The target is a DUF1652 domain-containing protein from Pseudomonas.

Target sequence: MYSKPELQRVLETAFLPSKCECVISANDSFSVKLTNAESGEIELYVTGMPLSDLSSSRSIAHLVLSLREQRDLMAKMELSMRRLA

Starting nanobody, numbered sequentially along the chain: QVQLVESGGGVVQPGRSLRLSCAASGFTFSIYRMGWYRQAPGKQRELVARIFVELGDTNYADSVKGRFTISRDNSKNTMYLQMNSLKPEDTAVYYCAAMLMYSLLTFSSHWGQGTQVTVSS

Predicted starting complex, target first:
Amino acid sequence: MYSKPELQRVLETAFLPSKCECVISANDSFSVKLTNAESGEIELYVTGMPLSDLSSSRSIAHLVLSLREQRDLMAKMELSMRRLA
Amino acid sequence: QVQLVESGGGVVQPGRSLRLSCAASGFTFSIYRMGWYRQAPGKQRELVARIFVELGDTNYADSVKGRFTISRDNSKNTMYLQMNSLKPEDTAVYYCAAMLMYSLLTFSSHWGQGTQVTVSS
């Protein structure tokens, strides 16, 4: 079982080069904020995720893959929002 | 049906101010973020400002930092863009956009029809 500092380090490393801020709250939830290291823009911000997603190496890996997929989708959506019709 | 309605555009002299409003309605899901985009003739649409609704975090384009302020009235589902010290370069159609979260990590974007802002002598 990971400590809160260990979980933060694992999550922060999983999204490099993006900056990852993970906050684990007392109500058994957590948030993840991914920021582009070069531009400083927020790539993805998700709150209220159940802490059970961090209960095992398998659940952490699944979460990381899901968050990476959503980060990529957000980048595609942002590019679409900036293009002419 | 999600609707975004912009208002507050117009013609103003350089150095003056305008406030844009975007009223959001017809949604049954959480609004993840809202923002203003603008498009001048012959240019690509660009982000002006956005706000992550739940936490209030904001981002601004470098060209508007210090002059424009995005804000929101939680009770009315209305977003505002206060535009001070307007320059001719700010002339564009301004679009309100909202990104909704339908389920865990599932998002979609919605657009208003736009409001014209013209800054000229």

All structures and binding effects described here are predicted by computation, and none has been measured.

The first mutant, Phe52His, is predicted to bind the target worse than the start. Phe52 in the binder's CDR2 rests against target Ile42, and with the smaller, more polar histidine no reliable bound arrangement emerges. The start remains the working design.

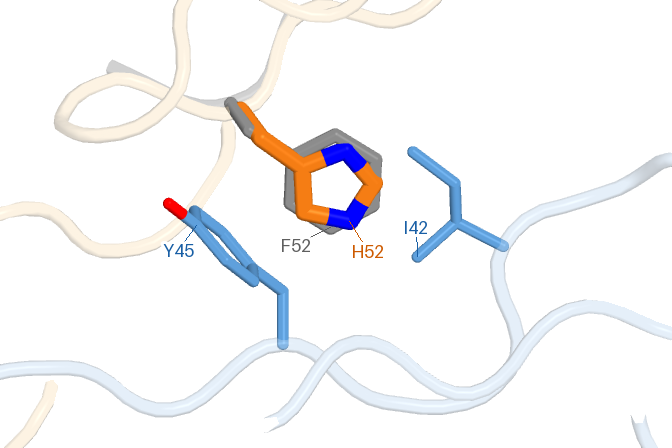
Phe52His overlaid on the earlier pose, with the old side chain gray, the new one orange, and target Ile42 and Tyr45 blue. In every panel, a dashed line is a polar contact in that particular model; the discussion ignores those that don't recur across predictions.

Against the working design, Ser108Asp likely wins on predicted binding. Neither side chain at this CDR3 position keeps steady contact with the target, but binder Leu104 now meets target Ser66 and Gln70, and binder Phe107 reaches target Leu73. Aspartate may act indirectly, by shifting the loop. The swap is kept.

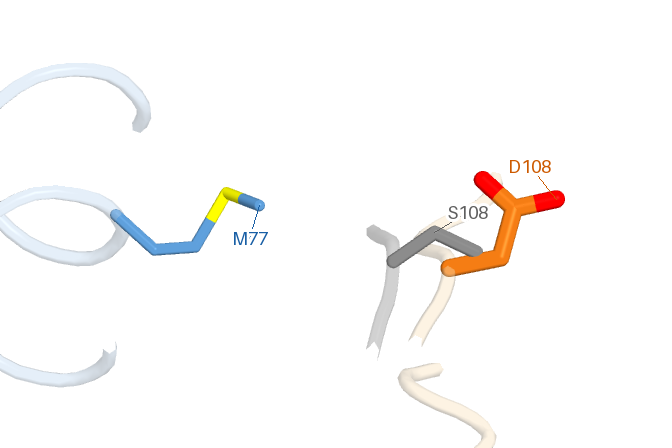
Ser108Asp, shown with target Met77.

The computed effect of Arg33Asn together with Phe52His is a large reduction in binding. The pair removes the CDR1 arginine's salt bridge to target Glu78 and alters the ring beside target Ile42. The mutant cannot be placed with confidence, and the blame cannot be divided from this result.

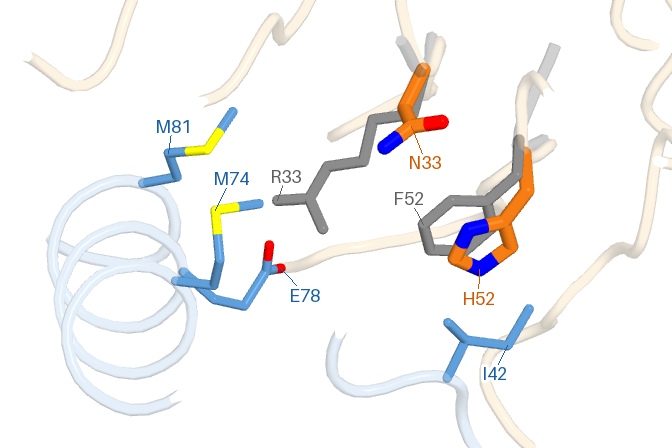
Arg33Asn and Phe52His overlaid on the earlier pose, with target Ile42, Met74, Glu78 and Met81.

The Met99Lys mutant is expected to bind far worse. Met99 in CDR3 lies against Met74 and Met77 on a target helix. Lysine yields no dependable pose, plausibly because burying a charge among these nonpolar side chains is costly.

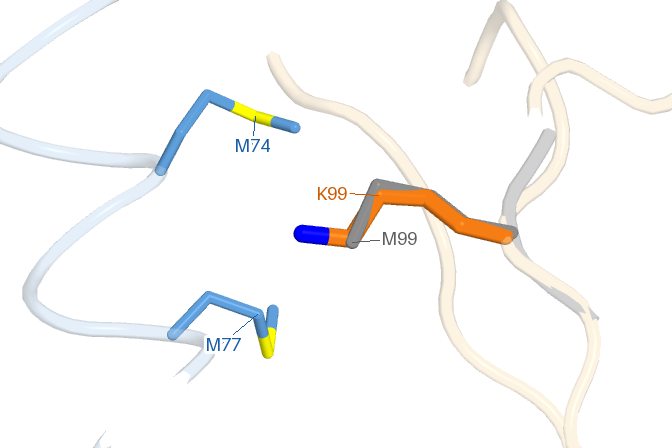
Met99Lys overlaid on the earlier pose, with target Met74 and Met77.

Phe52Trp combined with Phe107Val likely beats the working design on modelled binding. Tryptophan keeps the contact with target Ile42, while the smaller valine in CDR3 holds target Leu73 and Met77 but lets go of Gln70. In the binder's framework, Gln39 gains target Ala85 and Arg45 gains target Leu84. Neither swap can be credited alone, and both are carried forward.

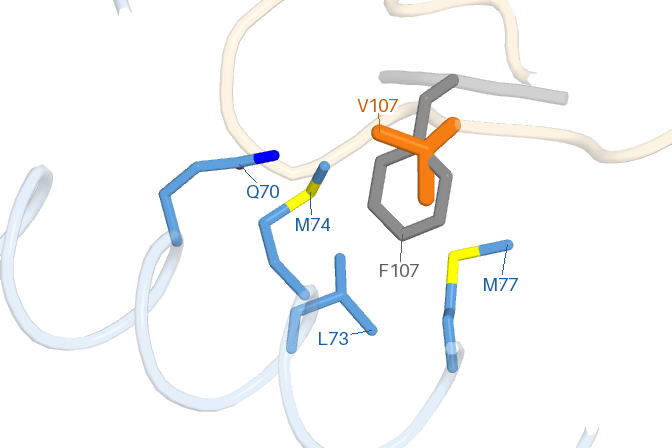
Phe107Val, shown with target Gln70, Leu73, Met74 and Met77.

The predicted effect of Arg33Tyr is a reduction in binding. The salt bridge to target Glu78 gives way to a neutral ring that only grazes target Met74, Glu78 and Met81. Aromatic bulk appears to be a poor substitute for positive charge here.

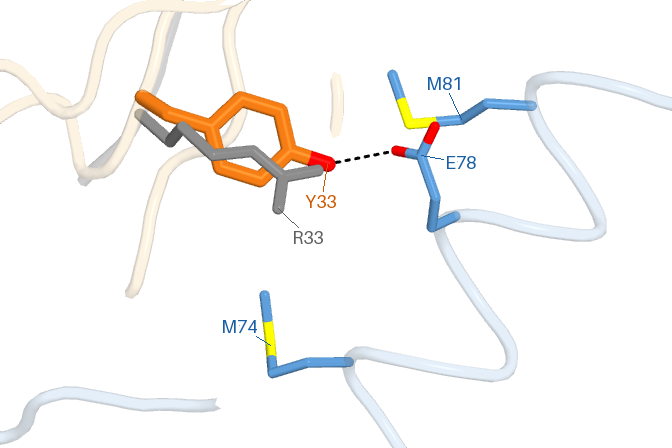
Arg33Tyr, shown with target Met74, Glu78 and Met81.

The mutant carrying Trp52His and Met101Arg is computed to bind worse. His52 touches target Tyr45 as well as Ile42. In CDR3, Arg101 keeps target Met74 and trades packing against target Gln70 for a hydrogen bond to the backbone of target Tyr45. Among other shifts, binder Asp57 loses its salt bridge to target Lys33. These mixed changes do not single out either swap.

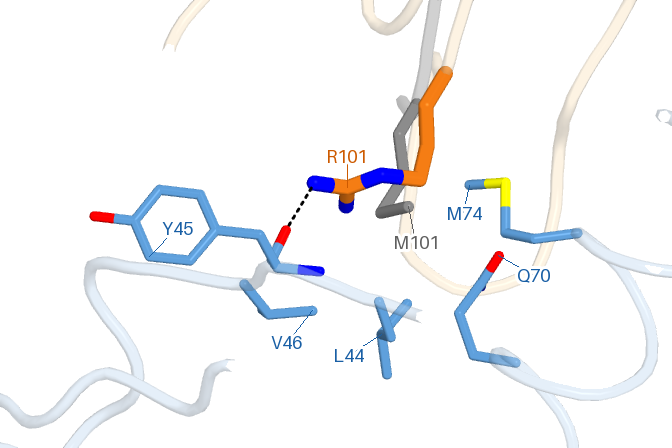
Met101Arg, shown with target Tyr45, Val46, Gln70 and Met74.

Against the working design, Tyr32Met likely loses on predicted binding. Tyr32 in CDR1 hydrogen-bonds to the backbone of target Tyr45 and leans on that residue and target Met74. Methionine keeps only the Met74 contact, which suggests that the hydroxyl, the ring or both matter.

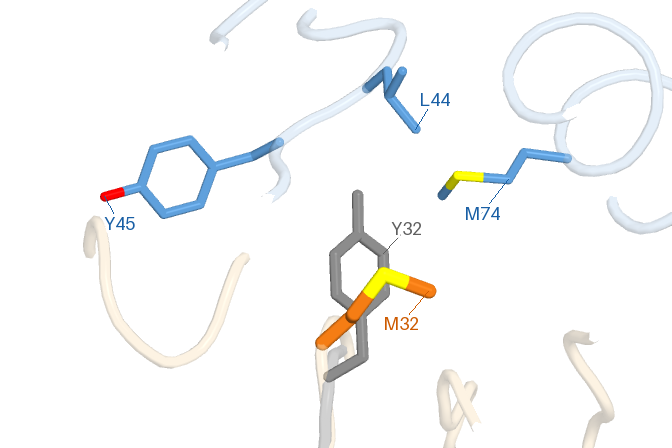
Tyr32Met, shown with target Leu44, Tyr45 and Met74.

The modelled effect of Asp57Asn with Leu105Phe is a large drop in binding. Asp57 in CDR2 pairs with target Lys33 and touches Ile42. Leu105 in CDR3 sits against target Glu69 and Gln70, hydrogen-bonding to the latter through its own backbone. Lost charge or added bulk could be responsible, but the mutant offers no trustworthy structure to settle it.

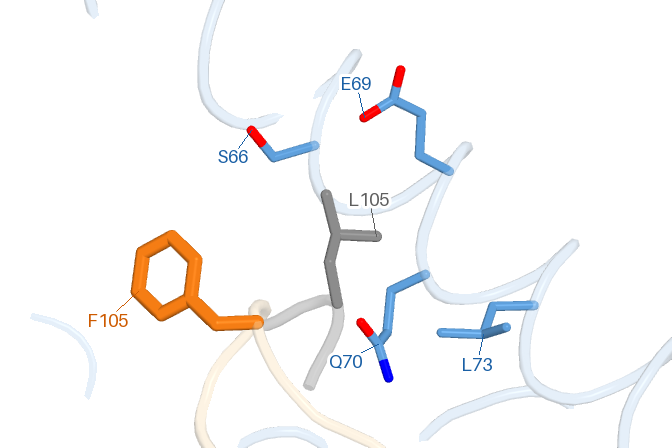
Leu105Phe overlaid on the earlier pose, with target Ser66, Glu69, Gln70 and Leu73.

The Met101Glu mutant is predicted to bind far worse. Binder Met101 nestles against target Gln70 and Met74, and with glutamate no convincing complex forms. A carboxylate probably pays too much to shed its water in this spot.

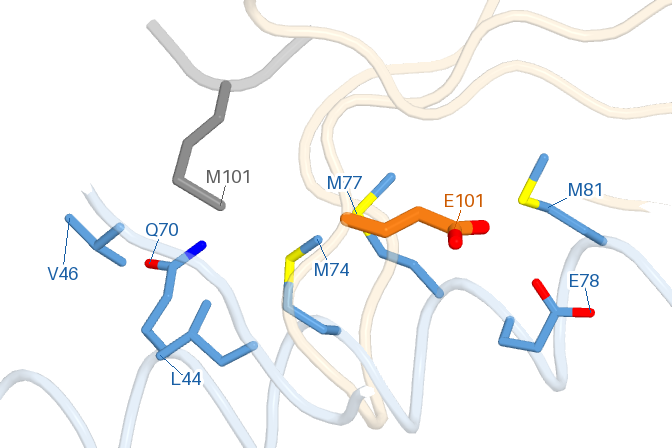
Met101Glu overlaid on the earlier pose, with target residues including Val46, Gln70, Met74 and Glu78.

Trp52His alone likely wins on computed binding. Histidine keeps target Ile42 and adds Tyr45, while binder Leu55, Met99 and Leu105 gain target Ile42, Glu78 and Ser66, respectively. Some contacts go, including binder Asp57's salt bridge, but the swap joins the working design.

This points to Met101Arg as the liability in its earlier pairing with Trp52His. Histidine also lost to phenylalanine in the starting design, so its value may depend on the CDR3 swaps made since, although phenylalanine is not retested alongside both.

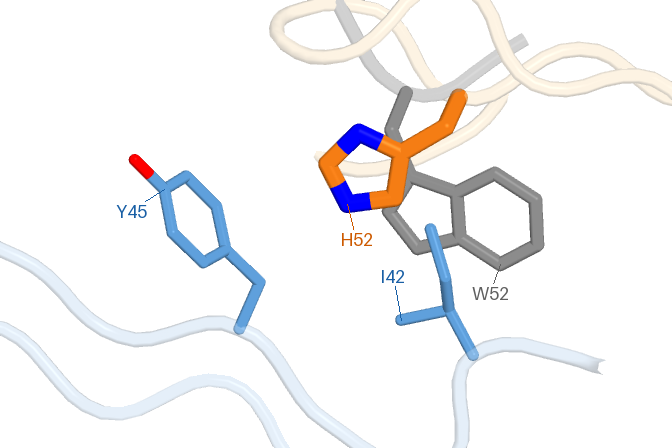
Trp52His, shown with target Ile42 and Tyr45.

The expected effect of Asn59Asp is a large reduction in binding. Asn59 in CDR2 touches target Glu41, and the mutant has no well-defined placement. Since the shape hardly changes, repulsion between negative charges is a likely cause.

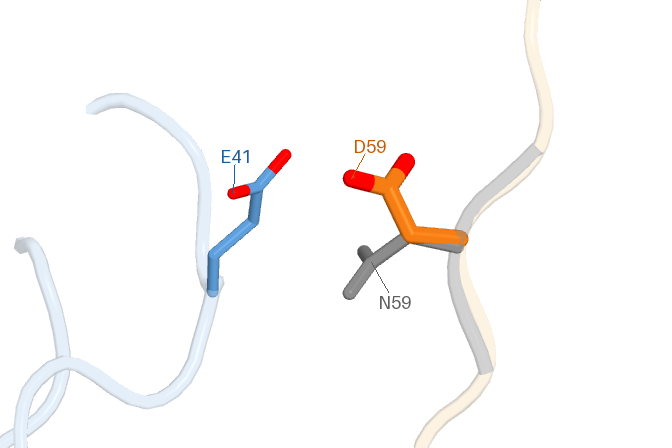
Asn59Asp overlaid on the earlier pose, with target Glu41.

The Leu55Tyr mutant binds far worse in the prediction. Leu55 in CDR2 fits against target Lys33, Ile42 and Tyr45. Of these, tyrosine keeps only Tyr45, reaching target Thr47 instead, and binder Met99 and Leu105 lose their recent gains. The larger ring may unseat the binder.

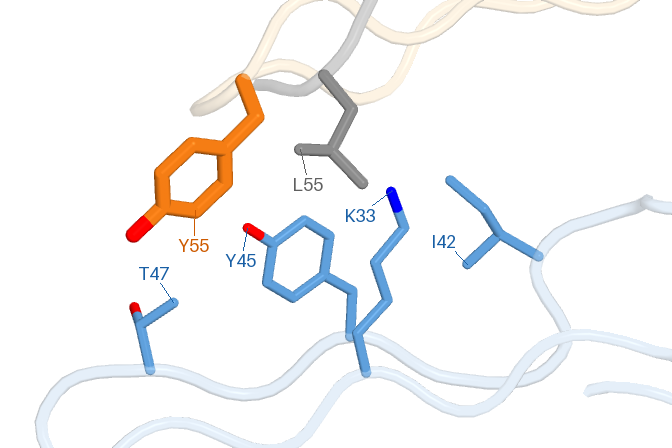
Leu55Tyr, shown with target Lys33, Ile42, Tyr45 and Thr47.

Against the working design, Arg50Tyr likely loses by a wide margin on modelled binding. Arg50 in CDR2 forms salt bridges with target Glu41 and Glu78, whereas tyrosine merely brushes Glu41. Those bridges seem to outweigh any repulsion from nearby target Arg82.

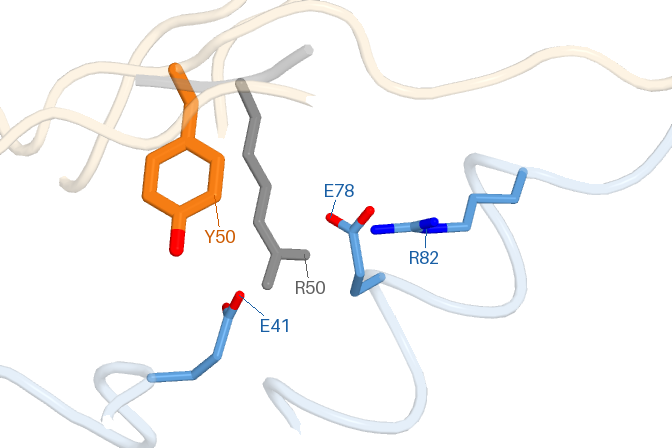
Arg50Tyr, shown with target Glu41, Glu78 and Arg82.

The computed effect of Ser109Thr is a steep fall in binding. Ser109 in CDR3 sits against target Met77 and Met81. Threonine's extra methyl group may crowd them or disturb the loop, but without a reliable pose the cause stays uncertain.

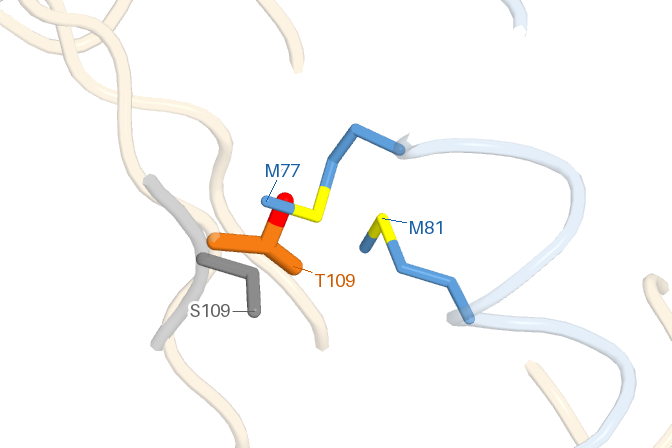
Ser109Thr overlaid on the earlier pose, with target Met77 and Met81.

The Arg33Gln mutant is predicted to bind worse. Neutral glutamine cannot form the salt bridge and scarcely reaches target Glu78, and binder Tyr37 stops packing against that glutamate. Polarity alone seems insufficient.

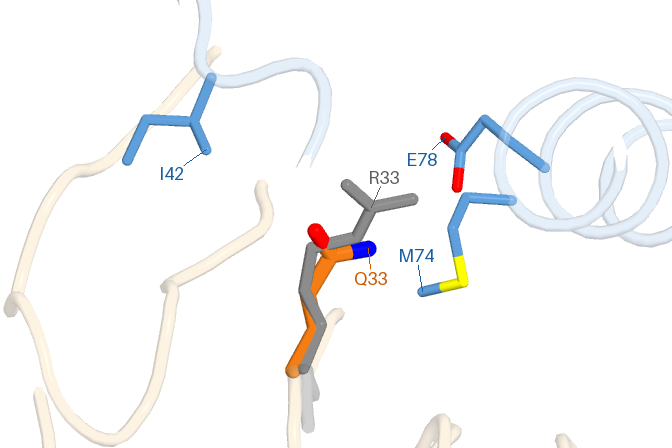
Arg33Gln, shown with target Ile42, Met74 and Glu78.

Against the working design, Arg33Asn likely loses heavily on predicted binding. The salt bridge to target Glu78 is again removed, and no credible pose remains. Asparagine is shorter than glutamine or tyrosine, so it may miss even their faint contact.

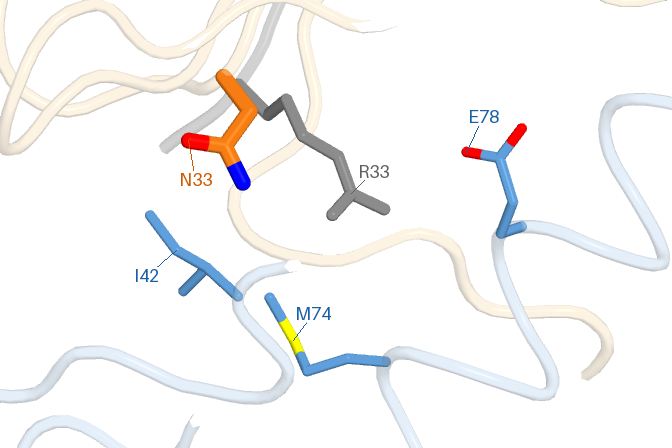
Arg33Asn overlaid on the earlier pose, with target Ile42, Met74 and Glu78.

The best design overall carries Phe52His, Phe107Val and Ser108Asp. It is predicted to bind far better than the start, with moderate confidence in the modelled interface.

Final sequence: QVQLVESGGGVVQPGRSLRLSCAASGFTFSIYRMGWYRQAPGKQRELVARIHVELGDTNYADSVKGRFTISRDNSKNTMYLQMNSLKPEDTAVYYCAAMLMYSLLTVDSHWGQGTQVTVSS

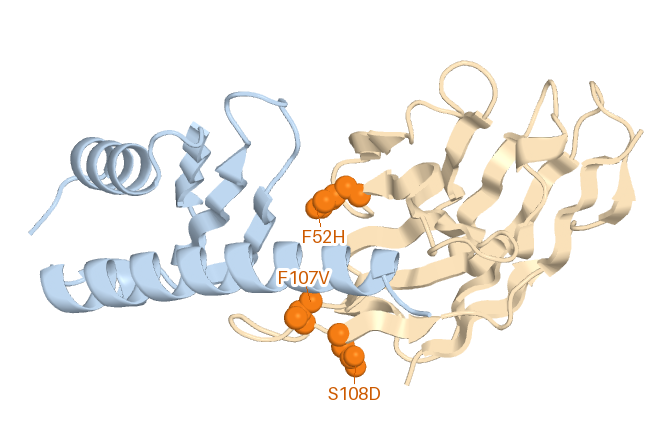
The whole final complex, with the target pale blue, the binder pale orange and the side chains that differ from the start as orange spheres.

The predictions favor a binder that meets target Glu78 and Glu41 with positive charge. That means arginine at binder positions 33 and 50, supported by a hydrogen bond from framework Tyr37, and a neutral Asn59. Around target Ile42 and Tyr45, they favor binder Tyr32 for its hydrogen bond to the backbone, leucine at 55 and, with the final CDR3, histidine over tryptophan at 52.

Along the target's helical stretch from Ser66 to Met81, they favor largely nonpolar packing by binder Met99, Met101, Leu104, Leu105, Val107 and Trp111, with a small serine at 109. Aspartate at 108 appears to help without a steady contact of its own. The binder swaps to avoid are those that remove either arginine, put charge at 99 or 101, make 59 acidic, take the tyrosine from 32, or enlarge 55 or 109.